The target was the bacterial toxin CcdB: MNQGTIFRRPDNPDYPYFVIAQSEPLESLNTRVIIPFVRWRPALPGMSKINPIVVIGDEKYILMTHLIQTVYLHELNEEDIHSYRAELRDTLVNAVDFLVTGS

The starting design was an 89-residue minibinder: GTEEMRRIIRGLKRFLTERFPDDERAQEFIENAFSTLEEGVDDDLDFDDFYFNIIVVLQQLNAIVPSPEVQALIEQIKAKREAYRAANS

In silico complex, binder last:
């Protein structure tokens, strides 16, 4: 369950996906840092630095970096993995860096 | 309908604008976010999604300028959304 692994939440239409933001050197921890997505909507404002747009399954989603949370590994189910998006590393790091430092 | 949604947006905008009178970051976010919310109101927008859009905006504002009043609004809008769901289930 590496950084950039996107999970689906089939029972949560408000936050239908989340992504693992935690780096691989910390894989021995029994916790994972995750960030949820909301579906993009024209009524939602763009906050591009901490809330970048990510395409999942041909639809636009907004990374809700300010709703970052920690879960235990046992709460993560491999059956719920949608995709592995290693190319999101810079997007995740930049969003979290801006959340933490403001730059 | 859409008139009620616009009234809610404008009322929230007014309240929040008065709450952060000297905070330029808050003022800029409120103006932009609530303008975008209002532009997104149409006949196809159902109240469940409408309330969720407001919750998202209030959570973004609370991340910029943490406030017990904004947190209380988030809880109030969540409660209105749950009441709507119960009435339309």
């Amino acid at each position: 369950m590496n950084q950039g692994t996107i999970f689906r939440r089939p029972d949560n239409p408000d936050y239908p996906y989340f992504v693992i933001a935690q780096s691989e050197p910390l894989e021995s921890l029994n916790t994972r840092v995750i960030i949820p997505f909301v579906r993009w909507r024209p009524a939602l404002p763009g906050m591009s630095k901490i809330n970048p747009i990510v395409v999942i399954g041909d639809e636009k989603y907004i990374l809700m970096t300010h709703l970052i949370q920690t879960v235990y590994l046992h709460e993560l189910n491999e059956e719920d993995i949608h995709s592995y998006r290693a190319e999101l590393r810079d997007t995740l790091v930049n969003a979290v860096d801006f959340l933490v430092t403001g730059s | 309908g859409t008139e009620e949604m616009r009234r809610i947006i404008r009322g929230l905008k007014r309240f929040l604008t008065e709450r952060f009178p000297d905070d330029e970051r808050a003022q800029e976010f409120i103006e932009n976010a609530f303008s975008t919310l209002e532009e997104g109101v149409d006949d196809d927008l159902d109240f469940d999604d409408f309330y969720f859009n407001i919750i998202v905006v209030l959570q973004q504002l609370n991340a910029i300028v943490p406030s017990p009043e904004v947190q209380a609004l988030i809880e109030q809008i969540k409660a209105k959304r749950e009441a709507y769901r119960a009435a339309n289930s």

The site on CcdB consisted mostly of loops. Binder helix 2 lay against target A43 and P45. Helix 3 covered a wider area, from target D14, Y15 and V38, across R41, L44 and P45, to N51, H66 and L67. From helix 4, binder R81 and R85 formed salt bridges with target D14.

Every structure and every effect on binding described here was computed, and none was measured. Each step applied one or two swaps to the baseline, the best binder up to that point, and was compared with it.

## Step 1: T36L

Taken on its own, T36L was predicted to favor binding, and it entered the baseline. On helix 2, the threonine had touched target A43, while leucine reached both A43 and P45. A longer, nonpolar side chain probably made a better cover for these small hydrophobic residues.

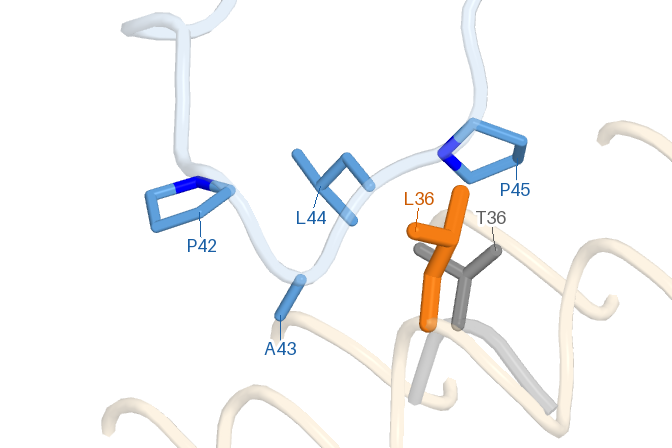
T36L beside target A43 and P45, with the old side chain in gray, the new one in orange and the target residues in blue. Only one of the repeated predictions is pictured each time, with dashes for its possible hydrogen bonds; the description keeps to bonds found in a majority of the models.

## Step 2: D49E

With D49E in place, modelled binding was about the same as for the baseline, so D49 stayed. Both acids formed a salt bridge from helix 3 to target R41. The extra methylene of glutamate preserved the charge pair and brought no new partner.

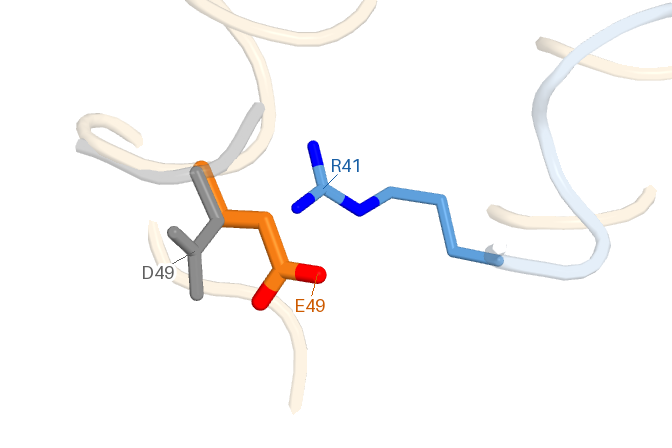
D49E beside target R41.

## Step 3: I64Y

Predicted affinity stayed level with I64Y, and the swap was dropped. Isoleucine on helix 3 had rested against target M47. Tyrosine found no stable partner, and binder F29 and Q60 also lost touch with M47. Packing around this methionine therefore seemed to count for little.

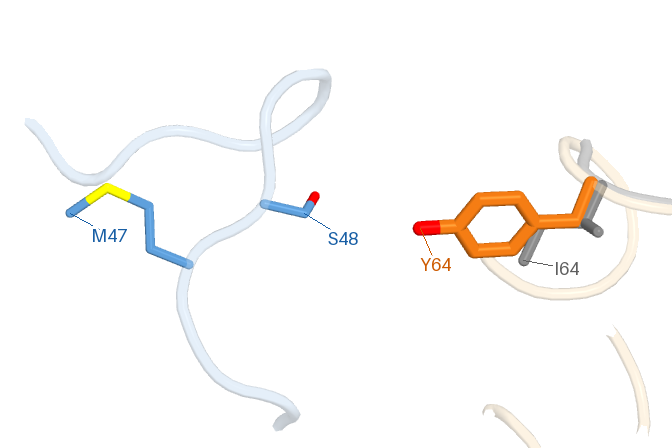
I64Y near target M47 and S48.

## Step 4: F52L

By itself, F52L was predicted to disfavor binding strongly, so F52 remained. Its ring had extended from helix 3 to target D14, Y15 and V38. The leucine variant could not be placed reliably on the target, leaving no new contacts to compare. A smaller, branched side chain may have been unable to replace the broad aromatic face.

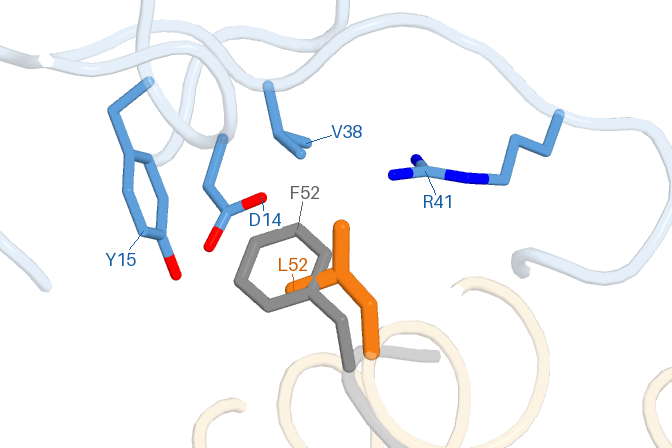
F52L with target D14, Y15, V38 and R41.

## Step 5: A33V and L36R

With A33V and L36R both on helix 2, computed binding was weaker than for the baseline, and neither was kept. Valine touched target P45, as alanine had. Arginine held on to P45 but gave up target A43, and binder F29 lost its contact with P45. Either added bulk at 33 or a charge beside a nonpolar patch could have been responsible.

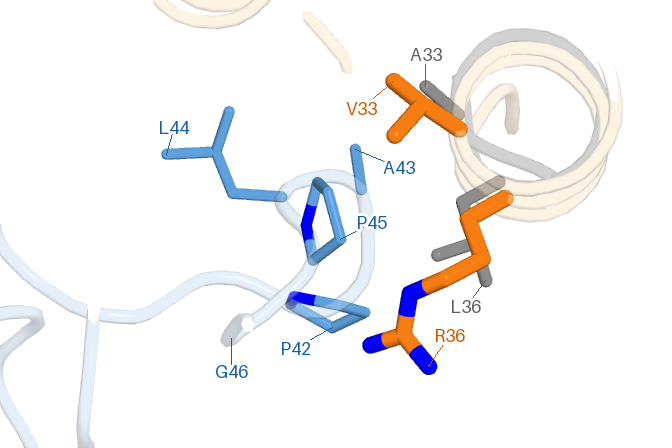
A33V and L36R along the target loop from P42 to G46.

## Step 6: Q59T

Predicted affinity rose with Q59T, which was carried forward. Glutamine on helix 3 had leaned on target L67, whereas threonine made a hydrogen bond to target H66. A short side chain has little flexibility to lose on binding, which may have made this polar contact a good trade.

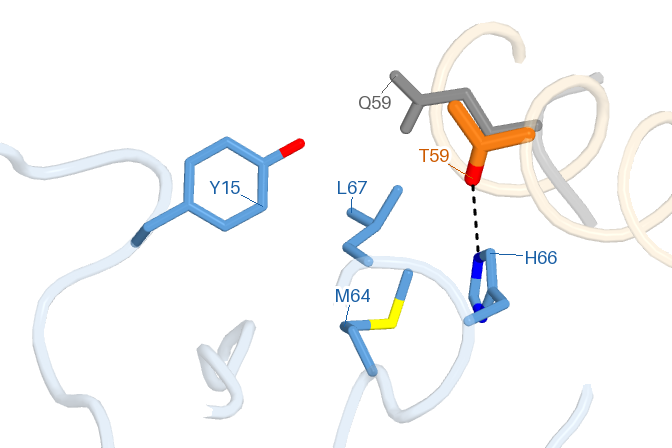
Q59T with target Y15, M64, H66 and L67.

## Step 7: Q60W

Taken alone, Q60W was predicted to impair binding severely, and Q60 stayed. Glutamine on helix 3 had hydrogen-bonded to target N51. Tryptophan touched target L44, P45, M47, N51, M64 and H66, with hydrogen bonds to N51 and H66. Meanwhile binder F29 lost target P45, binder V56 lost target M64, and binder T59 lost its bond to H66. The large ring apparently gained its contacts at the expense of its neighbors' fit.

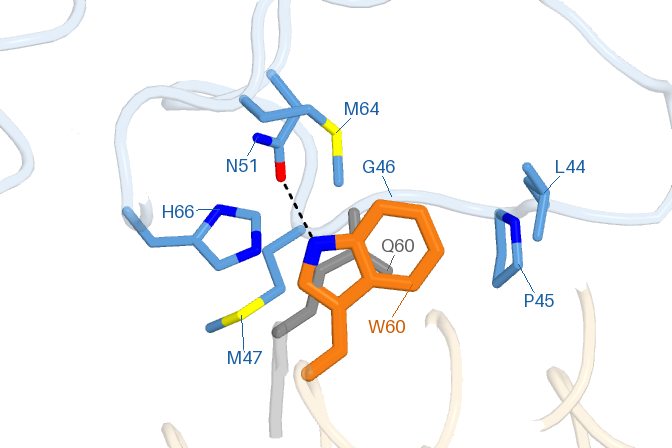
Q60W among target L44, P45, M47, N51, M64 and H66.

## Step 8: N53D

With N53D in place, modelled binding was stronger, and this became the baseline. Asparagine on helix 3 had hydrogen-bonded to target R41 and touched target L44. Aspartate kept L44, lay against R41 and formed a salt bridge with it, while binder D49 also gained packing against R41. Since the two side chains are nearly the same shape, the negative charge was the likely source of the gain.

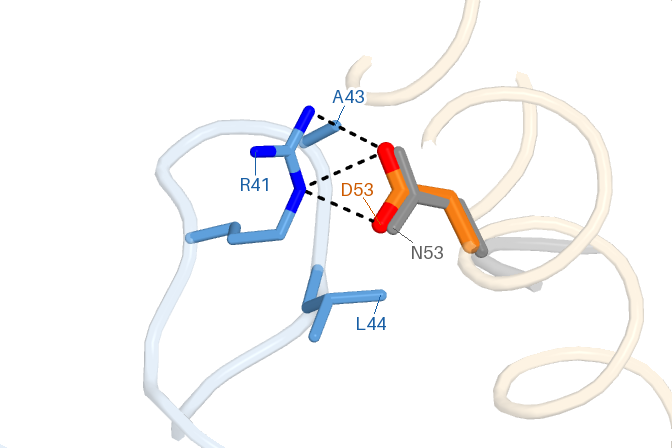
N53D with target R41, A43 and L44.

## Step 9: L36I and G40A

The pair L36I and G40A raised the predicted affinity, and both helix 2 swaps were kept. Isoleucine covered target A43 and P45, as leucine had. Glycine had only grazed A43, whereas alanine settled against it. Further contacts appeared between binder A33 and target P45, binder D53 and target A43, and binder Q60 and target M47. Alanine can fill a small gap and stabilize a helix, but this step did not separate the two swaps.

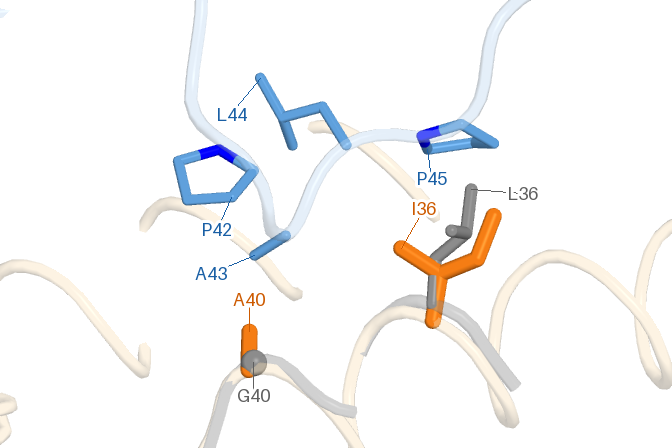
L36I and G40A along target P42, A43, L44 and P45.

## Step 10: D53N

On its own, the reversal D53N was predicted to disfavor binding strongly, so D53 stayed. Aspartate had contacted target R41, A43 and L44, but asparagine kept only L44 and had no salt bridge. Binder D49 stopped packing against R41, although binder F52 gained a contact there. The result again pointed to the value of a charge at 53.

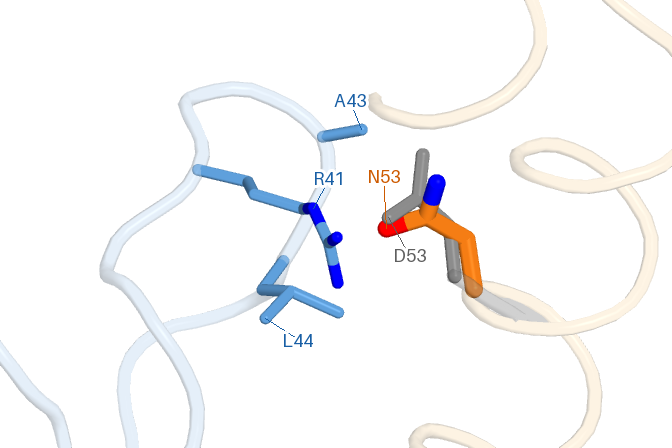
D53N with target R41, A43 and L44.

## Step 11: R81H

With R81H in place, computed binding was far weaker than for the baseline, and the swap was discarded. Arginine had reached from helix 4 to form a salt bridge with target D14, which histidine hardly touched. Being shorter and mostly uncharged at neutral pH, histidine probably lacked both the reach and the charge for this pairing.

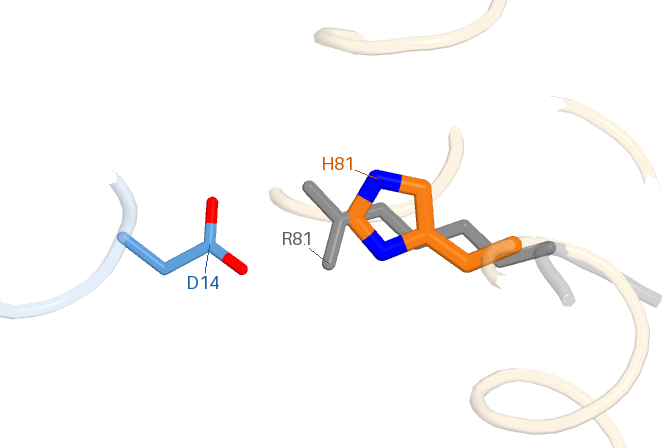
R81H opposite target D14.

## Step 12: D53L

Predicted affinity fell with D53L, and the baseline was unchanged. Leucine still lay against target R41, A43 and L44, but could not form the salt bridge. Packing was also lost between binder D49 and target R41, and between binder V56 and target M64. Hydrophobic contact seemed only a partial substitute for the charge pair.

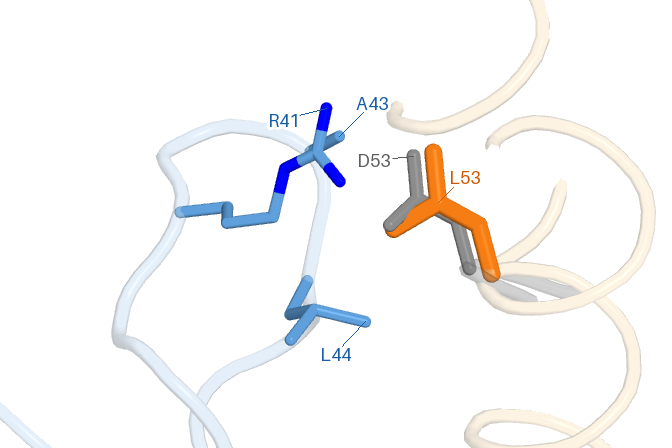
D53L with target R41, A43 and L44.

## Step 13: N32L

Taken by itself, N32L appeared neutral for predicted binding and was not adopted. Asparagine on helix 2 had only brushed target P45, and leucine made no lasting contact. The position probably lay too far toward the rim for a hydrophobic side chain to help.

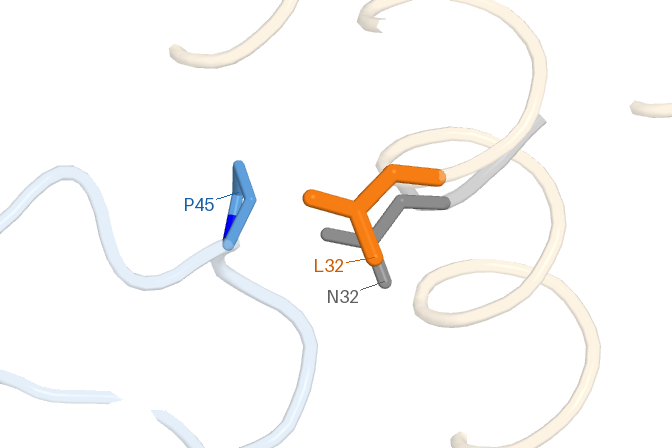
N32L near target P45.

## Step 14: D49T

With D49T in place, modelled binding roughly matched the baseline, which kept D49. Threonine retained the packing against target R41 but lost the salt bridge. The two binder acids facing this arginine thus seemed unequal: the charge at 49 was dispensable, while the one at 53 was not.

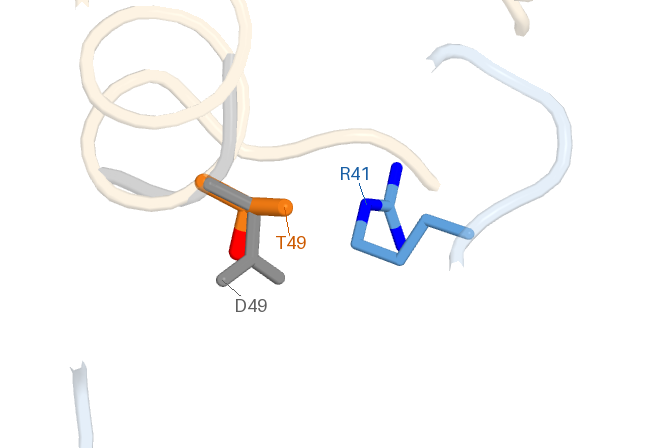
D49T beside target R41.

## Step 15: D53Q

Predicted affinity dropped sharply with D53Q, so aspartate was retained. Glutamine touched target R41 and L44 but lost A43 and the salt bridge. Binder I36 came away from target P45, and new contacts from binder F52 to R41 and binder Q60 to P45 did not compensate. Both amides had now fared worse than leucine, perhaps because they gave up packing on A43 as well as the charge.

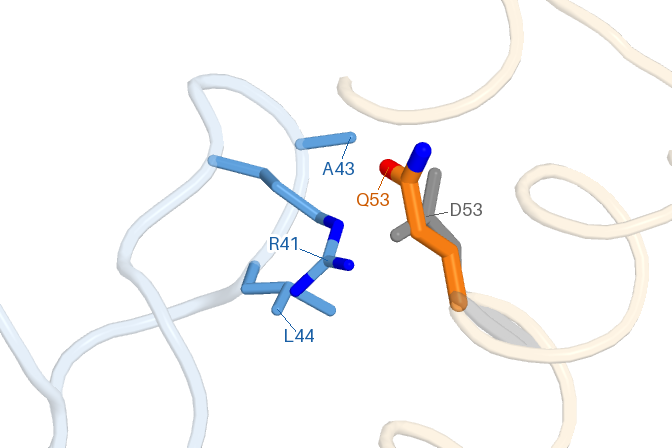
D53Q with target R41, A43 and L44.

## Step 16: Q60L and R81Y

Taken together, Q60L and R81Y were predicted to disfavor binding heavily, and both were dropped. Binder Q60 had touched target M47 and hydrogen-bonded to target N51, while binder R81 had paired with target D14. The variant yielded no trustworthy model of the complex. Leucine could not supply that hydrogen bond, nor tyrosine that salt bridge, but the share of each in the loss was unknown.

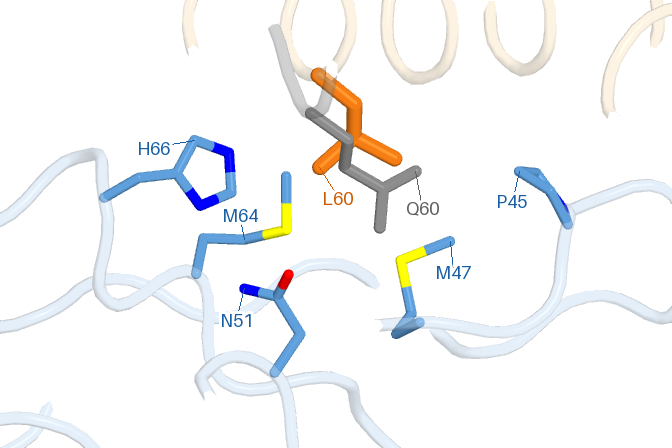
Q60L with target P45, M47, N51, M64 and H66.

## Step 17: A33F

With A33F in place, computed binding was much weaker than for the baseline, so A33 stayed. Alanine had sat against target P45, whereas phenylalanine contacted target A43 instead. Binder A40 lost A43, and binder V57 lost P45. The ring was probably too large for the space between helix 2 and the target loop.

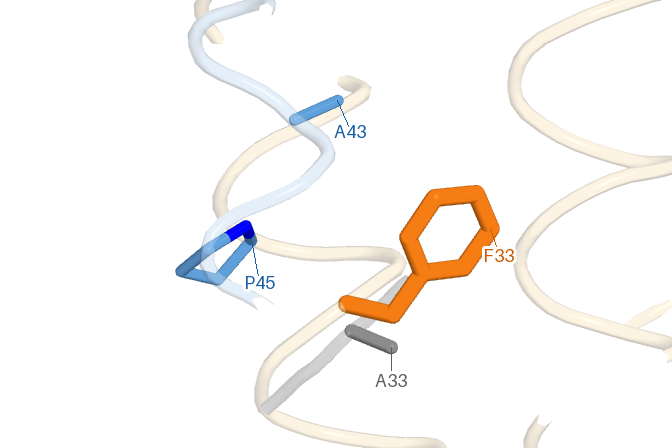
A33F beside target A43 and P45.

## Step 18: F52T

Predicted affinity fell steeply with F52T, and phenylalanine was kept. Where the ring had covered target D14, Y15 and V38, threonine scarcely reached D14. Binder V57 also lost its contact with target P45. Together with F52L, this suggested that the patch needed a large, probably aromatic side chain.

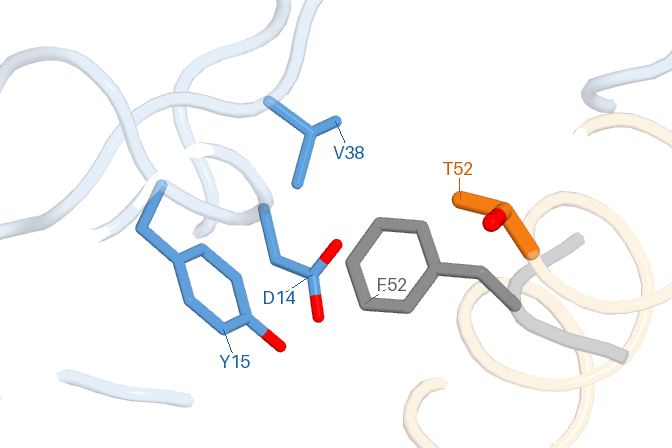
F52T with target D14, Y15 and V38.

## Step 19: I36T

On its own, I36T was predicted to leave binding about unchanged, and I36 remained. Threonine kept target A43 and lost target P45. The contacts did not explain why reaching P45 had accompanied a gain in step 1 yet mattered little here. Swaps adopted since then, perhaps the nearby G40A, may have made the interface less dependent on position 36.

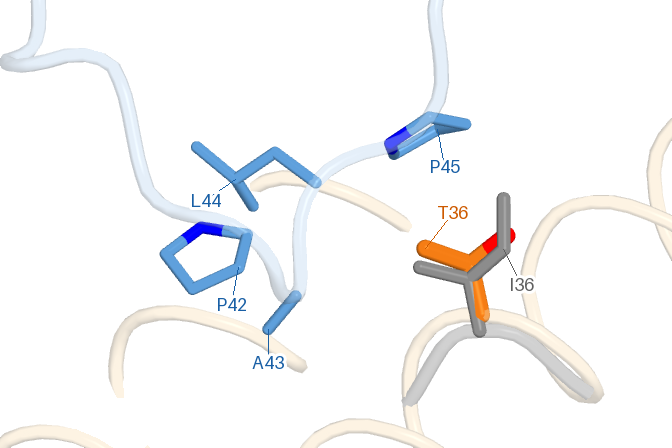
I36T along target P42, A43, L44 and P45.

## The best design and its lessons

The best design overall was the baseline reached in step 9: GTEEMRRIIRGLKRFLTERFPDDERAQEFIENAFSILEEAVDDDLDFDDFYFDIIVVLTQLNAIVPSPEVQALIEQIKAKREAYRAANS

It differed from the start by T36I, G40A, N53D and Q59T. Its predicted binding was far better than that of the starting design, and its interface was modelled with confidence.

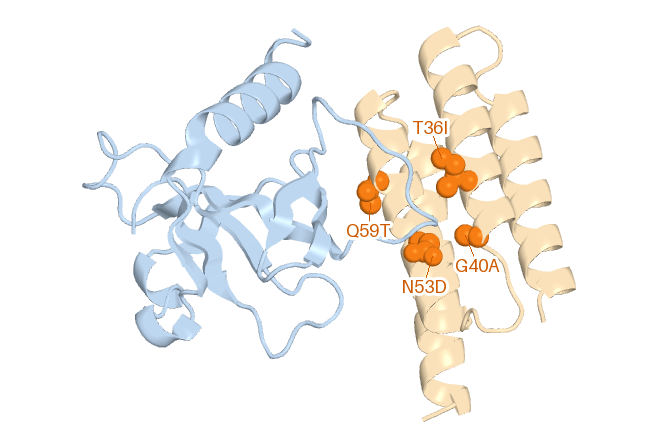
The whole final complex, with the target in pale blue, the binder in pale orange and the side chains that differ from the start as orange spheres.

The predictions favored a binder anchored by an aromatic ring and well-placed charges. These were phenylalanine at 52 against target D14, Y15 and V38, aspartate at 53 paired with target R41, and arginine at 81 paired with target D14. Binder R85 also bridged to D14, but was never varied. Modestly sized polar side chains suited the other end of the site, where binder T59 hydrogen-bonded to target H66 and binder Q60 to target N51.

Against target A43 and P45, the predictions favored a compact, nonpolar face on helix 2, with alanine at 33 and the jointly introduced I36 and A40, although threonine served about as well at 36 in the final setting. Binder positions 32, 49 and 64 tolerated the swaps tried without gaining from them. The changes to avoid, by these predictions, were shrinking F52, removing the charge at 53 or 81, and putting a bulky ring at 33 or 60, even one that made many contacts of its own.